Researcher: The target is a SnoaL-like domain-containing protein from Actinomycetes.

Target sequence: MATEATTAAEATAAAGTWSARAVAEKFVERLGRQDPEGIQELFAEEIDWYVPGNDALPWTGRRTRREEVAPYFTTMWPHFVPGRSEVALERVVVDGGDVVLLAVWTHTVAATGKEFTTPAAMHLVVEDGRIVRMHLYEDTLTVAAAFDAG

Starting minibinder sequence: SEEELKRRAYEEVMRDPEARALLERYRRAYRRYKATGDEAAKEEAREAYYALMEKLGDPELFFLVLRYVADNDPNFTIVMFSPQ

In silico complex, binder last:
């Protein structure tokens, strides 16, 4: 991998050979570095993206295009206190093109000062070395409560 | 192969006494945090995490090491702490 990705076209060609596990592992690595553009590059041009939430949480909801991936992270991250987030990856389950990341994550909400911890499952579907689907499952009651000032 | 890349990354850490000590400090501290909820243990784990990442100088290498350990230790958790 170190020698092949020098342009967008070359990166796309190289991605076509990556397994679902390898793609998911790149996703985790880039998430850990907070590299939203690098995360976005792992996705297909058209995607099935869903993060549960509501209009009060503007990063949540559905997205259908690769170029919406990086903005998800850059919209979401400023709502959390820097240095106080943690993602503990408990398990990675792979079956063909399906990957499920089972995790627990903690954030502190900047606007309210409240901390929340939720179990989470992130379902990735990989086709031809690209992520075509990302669906997040988490404790939305706990998350919503942390954003409620009262 | 990816398995070989992970193993080589781990072996590189194990050949460097300072890197090895940081990895073990991270493992022990995070395990203590999981067992007890001790926030001081979590902070110790975070410090070792970033020190090891900085020592290796390559985030990709760092996560290969964590994945290798996770594959070989059922009690190990890969944690991603947010930077500033």
């Amino acid at each position: 991998m170190a020698t092949e990705a020098t342009t967008a076209a070359e990166a796309t060609a190289a991605a076509g050979t990556w397994s679902a596990r390898a793609v998911a592992e790149k996703f985790v690595e880039r998430l850990g570095r907070q590299d939203p553009e690098g995360i976005q590059e792992l996705f297909a041009e058209e995607i099935d993206w869903y993060v549960p939430g509501n209009d009060a949480l503007p990063w949540t909801g559905r997205r259908t295009r690769r170029e919406e991936v990086a903005p998800y992270f850059t919209t979401m991250w400023p709502h959390f206190v820097p240095g106080r987030s943690e993602v503990a990856l408990e398990r990675v389950v792979v079956d063909g093109g399906d990957v499920v990341l089972l995790a627990v994550w903690t954030h502190t909400v900047a606007a309210t000062g409240k901390e929340f911890t939720t179990p989470a499952a992130m379902h990735l579907v990989v086709e031809d070395g690209r992520i075509v689907r990302m669906h997040l499952y988490e404790d939305t009651l706990t998350v919503a409560a942390a954003f409620d000032a009262g | 192969s990816e398995e070989e890349l992970k193993r080589r990354a781990y072996e590189e850490v194990m050949r460097d006494p300072e890197a090895r000590a940081l990895l073990e400090r991270y493992r022990r501290a995070y395990r203590r945090y999981k067992a007890t909820g001790d926030e001081a243990a979590k902070e110790e784990a975070r410090e070792a995490y970033y020190a090891l990442m900085e020592k290796l100088g390559d985030p990709e290498l760092f996560f290969l090491v964590l994945r290798y350990v996770a594959d070989n230790d059922p009690n190990f958790t890969i944690v991603m702490f947010s930077p500033q």

All structures and binding effects discussed here are computed predictions, not measurements. What does M80E do in the binder's strand?

Modeller: It is predicted to weaken binding greatly. Binder Met80 rests against target Val28, Leu31, Gly32 and Val87, and shares a backbone hydrogen bond with Val87. With glutamate, the binder has no reliable placement, probably because burying a charge in this nonpolar patch is costly. The starting design remains the reference for comparison.

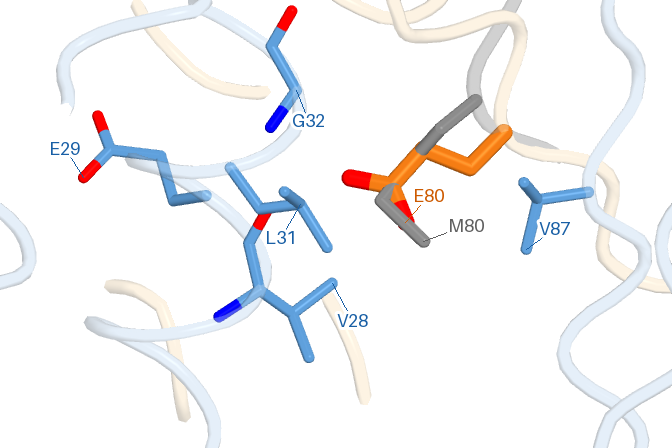
M80E is shown with the old side chain in gray, the new one in orange, and target Val28, Glu29, Leu31, Gly32 and Val87 in blue. In every panel, a dashed line is a polar contact in that particular model; the text counts only contacts that most of the models share.

Researcher: What about T77N, in the loop before that strand?

Modeller: This mutation is predicted to weaken binding. Binder Thr77 lies against target Ala88, while the candidate's position is uncertain. Asparagine may lack the compact, branched shape that suits this spot.

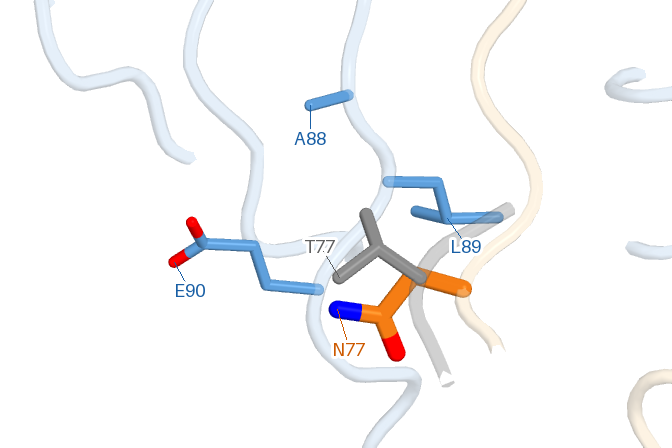
T77N is shown beside target Ala88, Leu89 and Glu90.

Researcher: And V69A, in the binder's fourth helix?

Modeller: Predicted binding is about the same, so the reference stays. Neither side chain keeps contact with the target. Elsewhere, binder Lys6 gains a salt bridge to target Glu25 and binder Glu2 no longer sits near that acid, but binder Glu60 and Asp71 approach target Glu29 and Glu25, respectively. These charge effects may cancel.

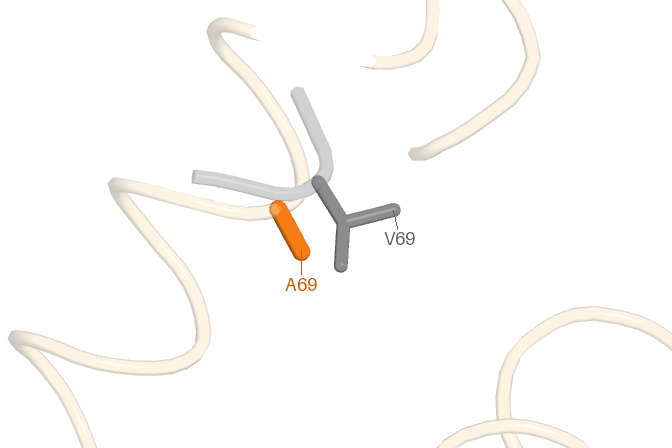
V69A is shown with no target residue close enough to draw.

Researcher: How does E2K, in the first helix, fare?

Modeller: It is predicted to weaken binding sharply. Binder Glu2 sits near the like-charged target Glu25, so lysine might seem helpful, yet no dependable complex emerges. The contacts do not explain this loss.

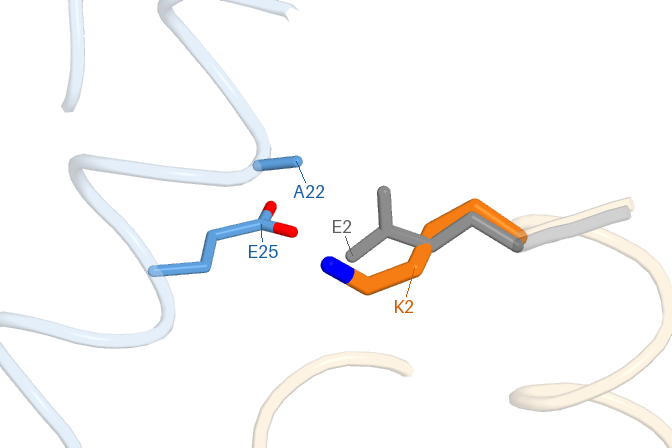
E2K is overlaid on the reference pose near target Ala22 and Glu25.

Researcher: What happens with F81E in the strand?

Modeller: Much weaker binding is predicted, with no clear binding arrangement. Binder Phe81 only grazes target Ser85 and Glu86. Glutamate could repel Glu86, or the lost ring might help support the binder's own structure.

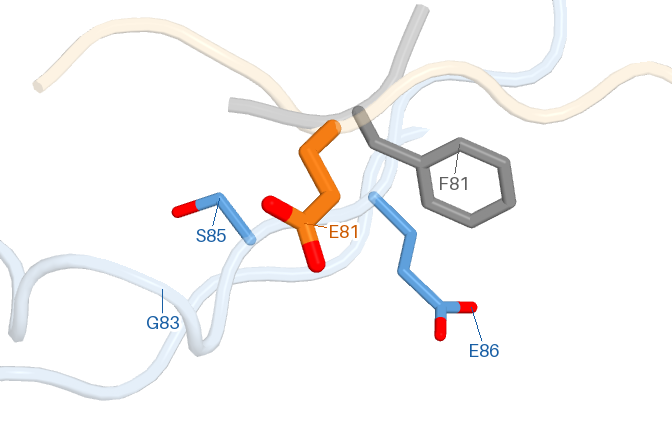
F81E is shown with target Gly83, Ser85 and Glu86.

Researcher: And M80P?

Modeller: Proline is predicted to weaken binding severely, leaving the binder's placement unresolved. It has no backbone amide hydrogen, which could disrupt pairing with target Val87, and it probably cannot reach target Val28, Leu31 and Gly32 as methionine does.

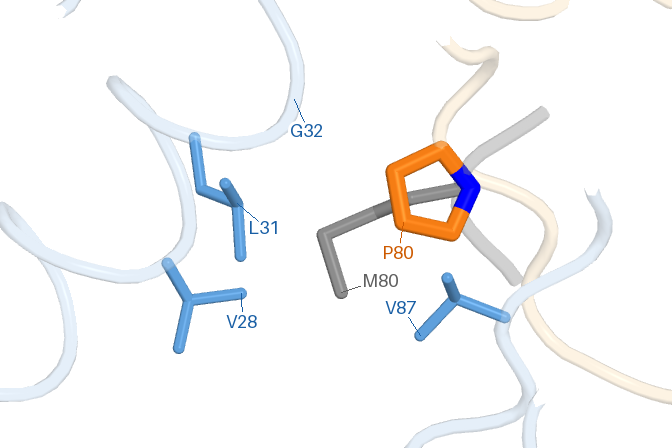
M80P is shown with target Val28, Leu31, Gly32 and Val87.

Researcher: What does T77F do?

Modeller: It is predicted to weaken binding greatly, and its contacts cannot be assigned reliably. The ring may be too bulky where binder Thr77 meets target Ala88. Together with T77N, this suggests that shape matters here.

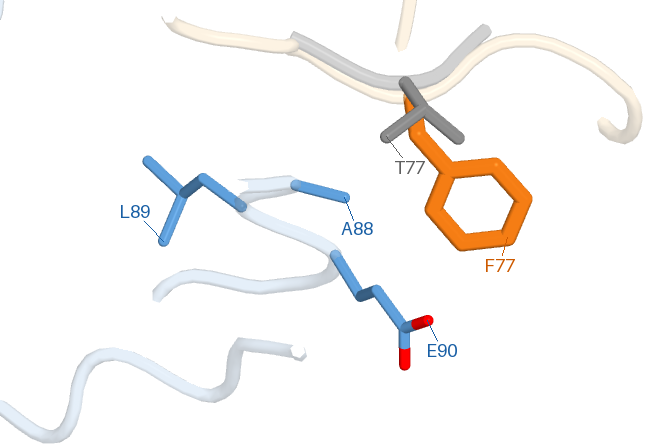
T77F is shown beside target Ala88, Leu89 and Glu90.

Researcher: How about P83L, in the binder's tail?

Modeller: Binding is predicted to weaken. Binder Pro83 sits against target Gln34, whereas the leucine candidate has no well-defined placement. Proline's rigidity may help hold the tail against the target.

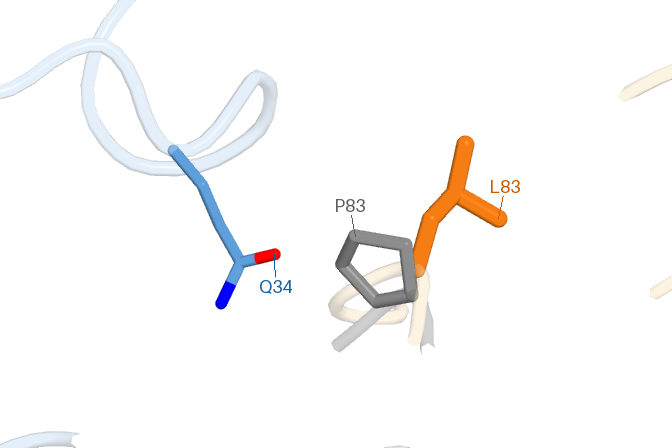
P83L is shown next to target Gln34.

Researcher: And V79W, in the strand?

Modeller: Predicted binding is essentially unchanged, so the reference keeps valine. Tryptophan preserves the packing against target Glu86 and Ala88 and adds a hydrogen bond to Glu86, while binder Lys6 gains a salt bridge to target Glu25. There seems to be room for a large ring, without a net benefit.

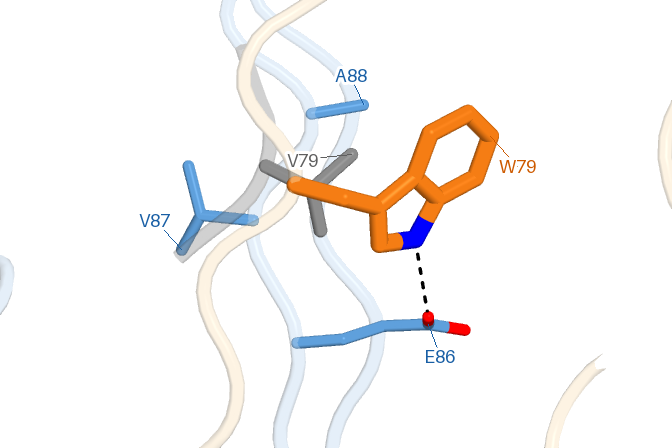
V79W is shown with target Glu86, Val87 and Ala88.

Researcher: What about R67A, in the fourth helix?

Modeller: It is predicted to strengthen binding, and this candidate becomes the reference. Alanine gives up binder Arg67's packing and salt bridge with target Glu25. However, binder Lys6 now pairs with Glu25, and binder Glu2 hydrogen-bonds to target Ser19 and touches target Ala22. Better seating of the first helix may outweigh the loss.

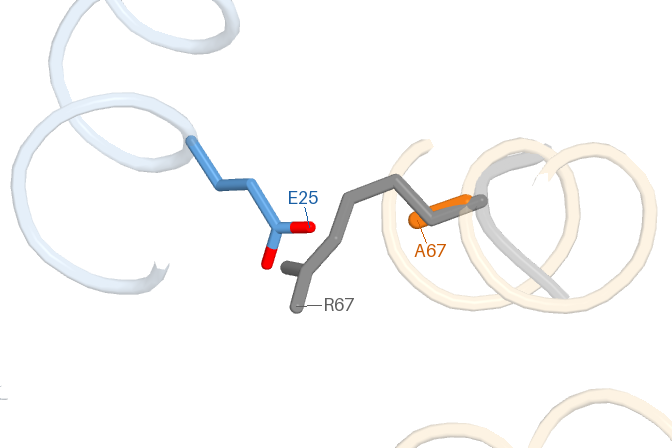
R67A is shown beside target Glu25.

Researcher: What does M80E do in this new reference?

Modeller: Again it is predicted to weaken binding greatly, with no trustworthy placement. In the reference, binder Met80 still lies against target Val28, Gly32 and Val87, a surface apparently unsuited to a charge.

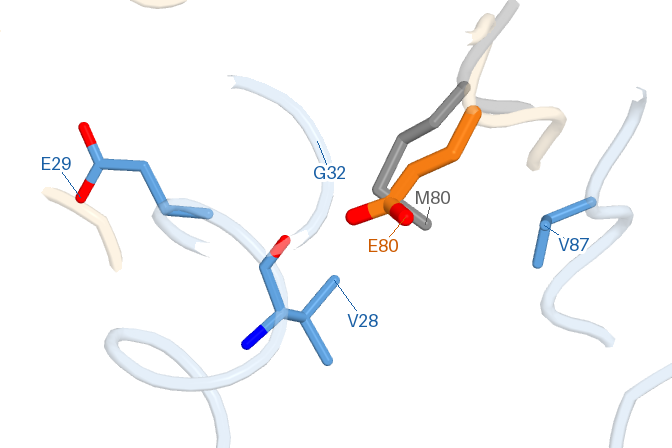
M80E is shown with target Val28, Glu29, Gly32 and Val87.

Researcher: And E2Y+K42Y+E60Y+M80H?

Modeller: Together they are predicted to weaken binding severely, and the new contacts are uncertain. The mutations replace binder Glu2, which bonds to target Ser19, and binder Lys42, which reaches from the third helix to form a salt bridge with target Glu86. They also put a polar ring in methionine's nonpolar site. Removing binder Glu60, in the fourth helix, might ease repulsion from target Glu29, but the effects cannot be separated.

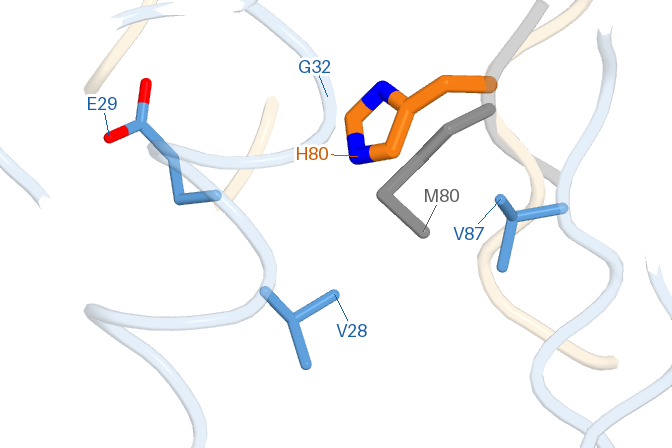
M80H is overlaid on the reference pose with target Val28, Glu29, Gly32 and Val87.

Researcher: How does E2N+R46F+I78V+F81Q compare?

Modeller: This candidate is predicted to bind far more weakly and cannot be placed reliably. In the reference, binder Ile78 packs and pairs its backbone with target Leu89, binder Phe81 meets target Glu86, and binder Glu2 engages target Ser19 and Ala22. Binder Arg46, in the third helix, has no lasting contact. Reduced strand packing may contribute, though no single mutation can be blamed.

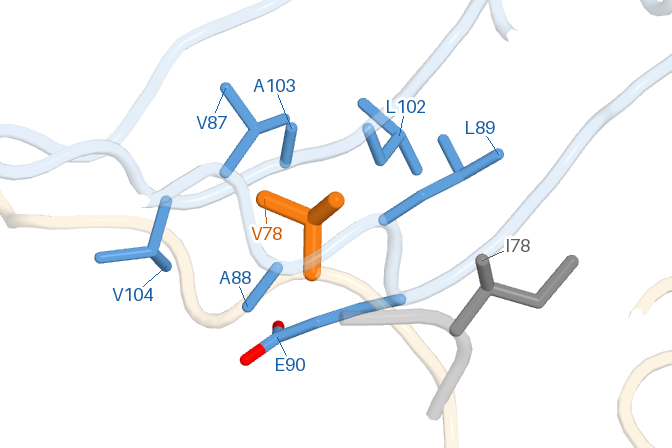
I78V is overlaid on the reference pose near target residues including Val87, Ala88, Leu89 and Glu90.

Researcher: What happens with M80Q?

Modeller: Glutamine is predicted to weaken binding greatly, and the candidate has no settled position on the target. It is uncharged and about as long as binder Met80, but its polar amide is probably a poor match for target Val28, Gly32 and Val87. This suggests that the site needs a nonpolar side chain, and that avoiding a charge is not enough.

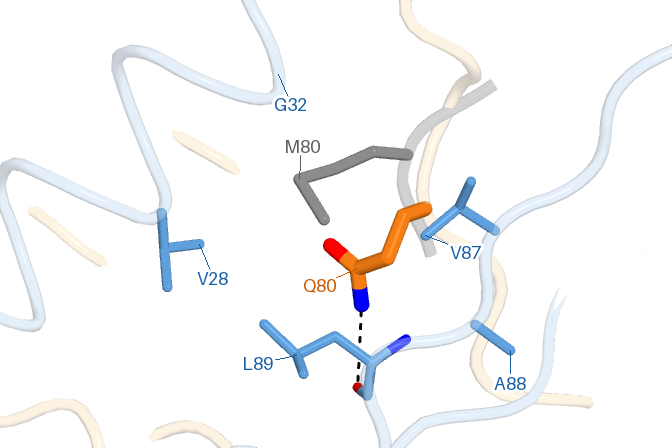
M80Q is shown with target Val28, Gly32, Val87, Ala88 and Leu89.

Researcher: What about R31A, in the second helix?

Modeller: It is predicted to strengthen binding greatly, and joins R67A in the reference. Neither arginine nor alanine steadily touches the target here. Elsewhere, binder Lys42 gains packing against target Glu86, binder Arg46 hydrogen-bonds to the backbone of target Gly83, and binder Glu60 forms a salt bridge with target Arg30. Binder Met80 loses its packing against target Val87. The benefit appears indirect, perhaps through helix positioning or overall charge.

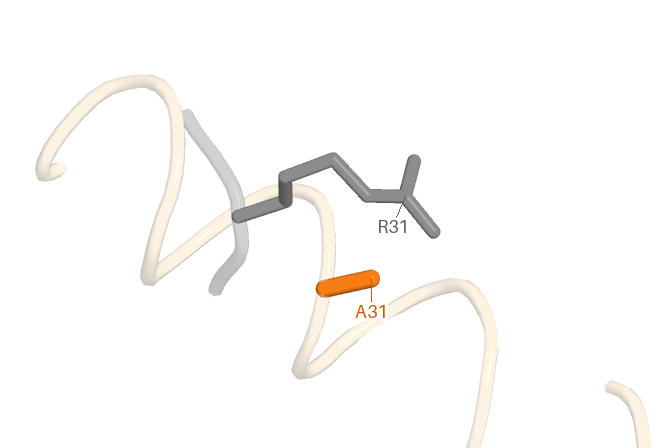
R31A is shown without target residues, since none is near enough.

Researcher: How does E2K+E60R+T77H+F81L fare?

Modeller: This set is predicted to weaken binding greatly, and the binder's placement is unclear. In the reference, binder Glu2 contacts target Trp18, Ser19 and Ala22, and binder Glu60 pairs with target Arg30, so both charge reversals could be costly. Binder Thr77's packing against target Ala88 and Glu90, and binder Phe81's against target Glu86, may also suffer. Their individual shares are unknown.

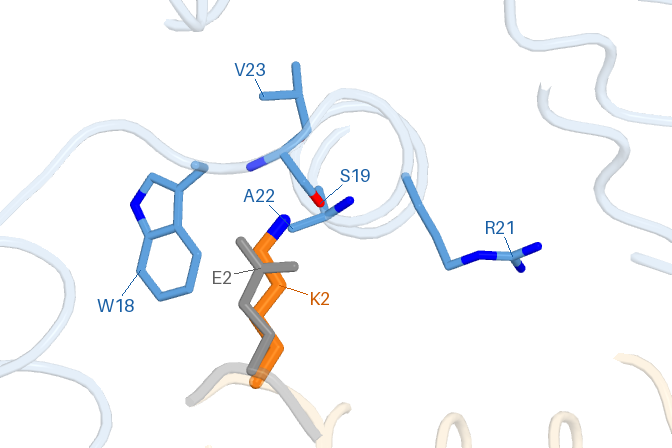
E2K is overlaid on the reference pose with target Trp18, Ser19, Arg21, Ala22 and Val23.

Researcher: And M80E with R31A and R67A both present?

Modeller: The mutation is predicted to weaken binding sharply here too, leaving no convincing complex. Binder Met80 now contacts target Val28, Glu29 and Gly32, so glutamate could both lose nonpolar packing and repel Glu29. The gains elsewhere do not appear to make methionine dispensable, and the reference keeps it.

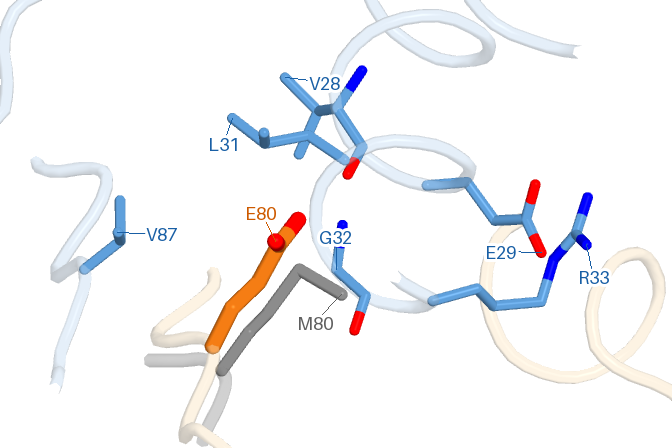
M80E is shown among target Val28, Glu29, Leu31, Gly32, Arg33 and Val87.

Researcher: What does R15A+A21S+F62L+A67K do?

Modeller: The combination is predicted to strengthen binding and becomes the reference. Where alanine only skims target Glu25, binder Lys67 forms a salt bridge and lies against both Glu25 and target Leu89, despite the nearby positive charge of target Arg21. Binder Phe63 gains packing with target Leu89, binder Met80 trades target Glu29 for Val87, and binder Val79 loses target Ala88. Binder positions 15, 21 and 62, in the first, second and fourth helices, make no lasting contact with the target before or after. Lysine may fit better than the original arginine, but its contribution is not isolated.

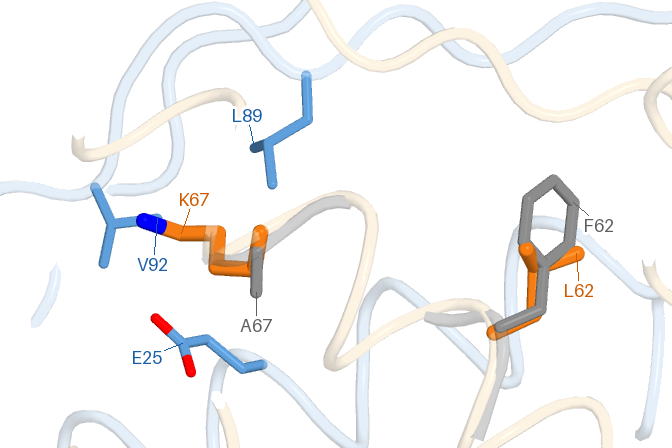
A67K and F62L are shown with target Glu25, Leu89 and Val92.

Researcher: And E2Q+L5Y+M80Y+Q84S?

Modeller: These are predicted to weaken binding greatly. Binder Tyr80 keeps methionine's contacts, and binder position 84 still only brushes the target. But binder Gln2 loses the hydrogen bonds to target Ser19 and the packing against Trp18 and Ala22, while binder Tyr5 loses leucine's contact with Trp18. A loosened first helix is a plausible cause, though no mutation is isolated.

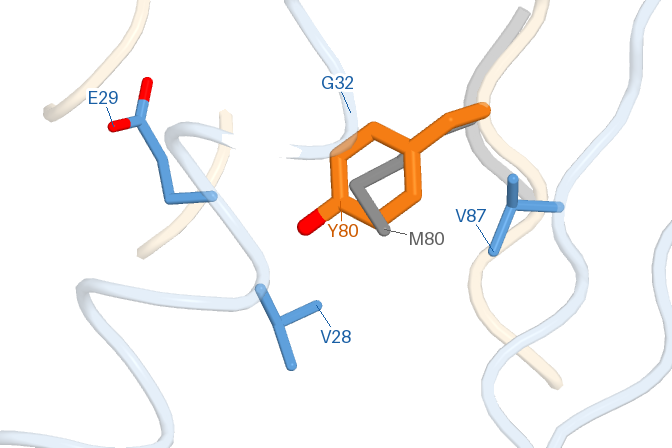
M80Y is shown with target Val28, Glu29, Gly32 and Val87.

Researcher: Which design is best overall?

Modeller: The one carrying R15A+A21S+R31A+F62L+R67K, which is predicted to bind far more strongly than the start, with a confidently modelled interface.

Final sequence: SEEELKRRAYEEVMADPEARSLLERYRRAYARYKATGDEAAKEEAREAYYALMEKLGDPELLFLVLKYVADNDPNFTIVMFSPQ

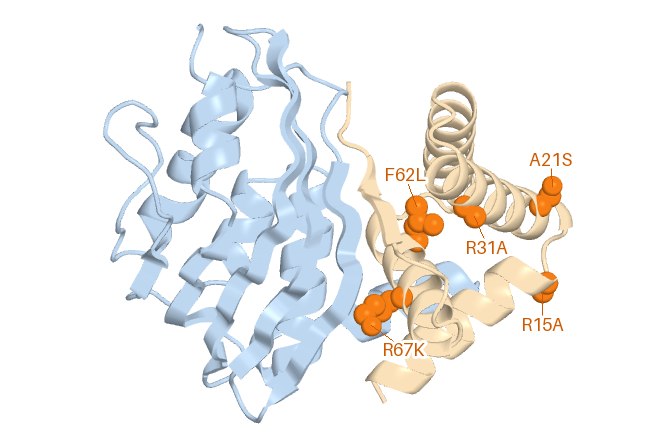
The final complex shows the target in pale blue and the binder in pale orange, with side chains that differ from the start as orange spheres.

Researcher: What does this target want from a binder?

Modeller: The predictions favor backbone pairing of binder Ile78, Met80 and Ser82 with target Leu89, Val87 and Ser85. Binder position 80 suits flexible, nonpolar methionine, with compact Thr77, aromatic Phe81 and rigid Pro83 nearby. On the helices, they favor binder Glu2 and Leu5 against target Trp18 and Ser19, binder lysines facing target Glu25 and Glu86, and alanine at binder position 31. They argue against glutamate, glutamine or proline at binder position 80, asparagine or phenylalanine at 77, glutamate at 81, leucine at 83 and lysine at 2.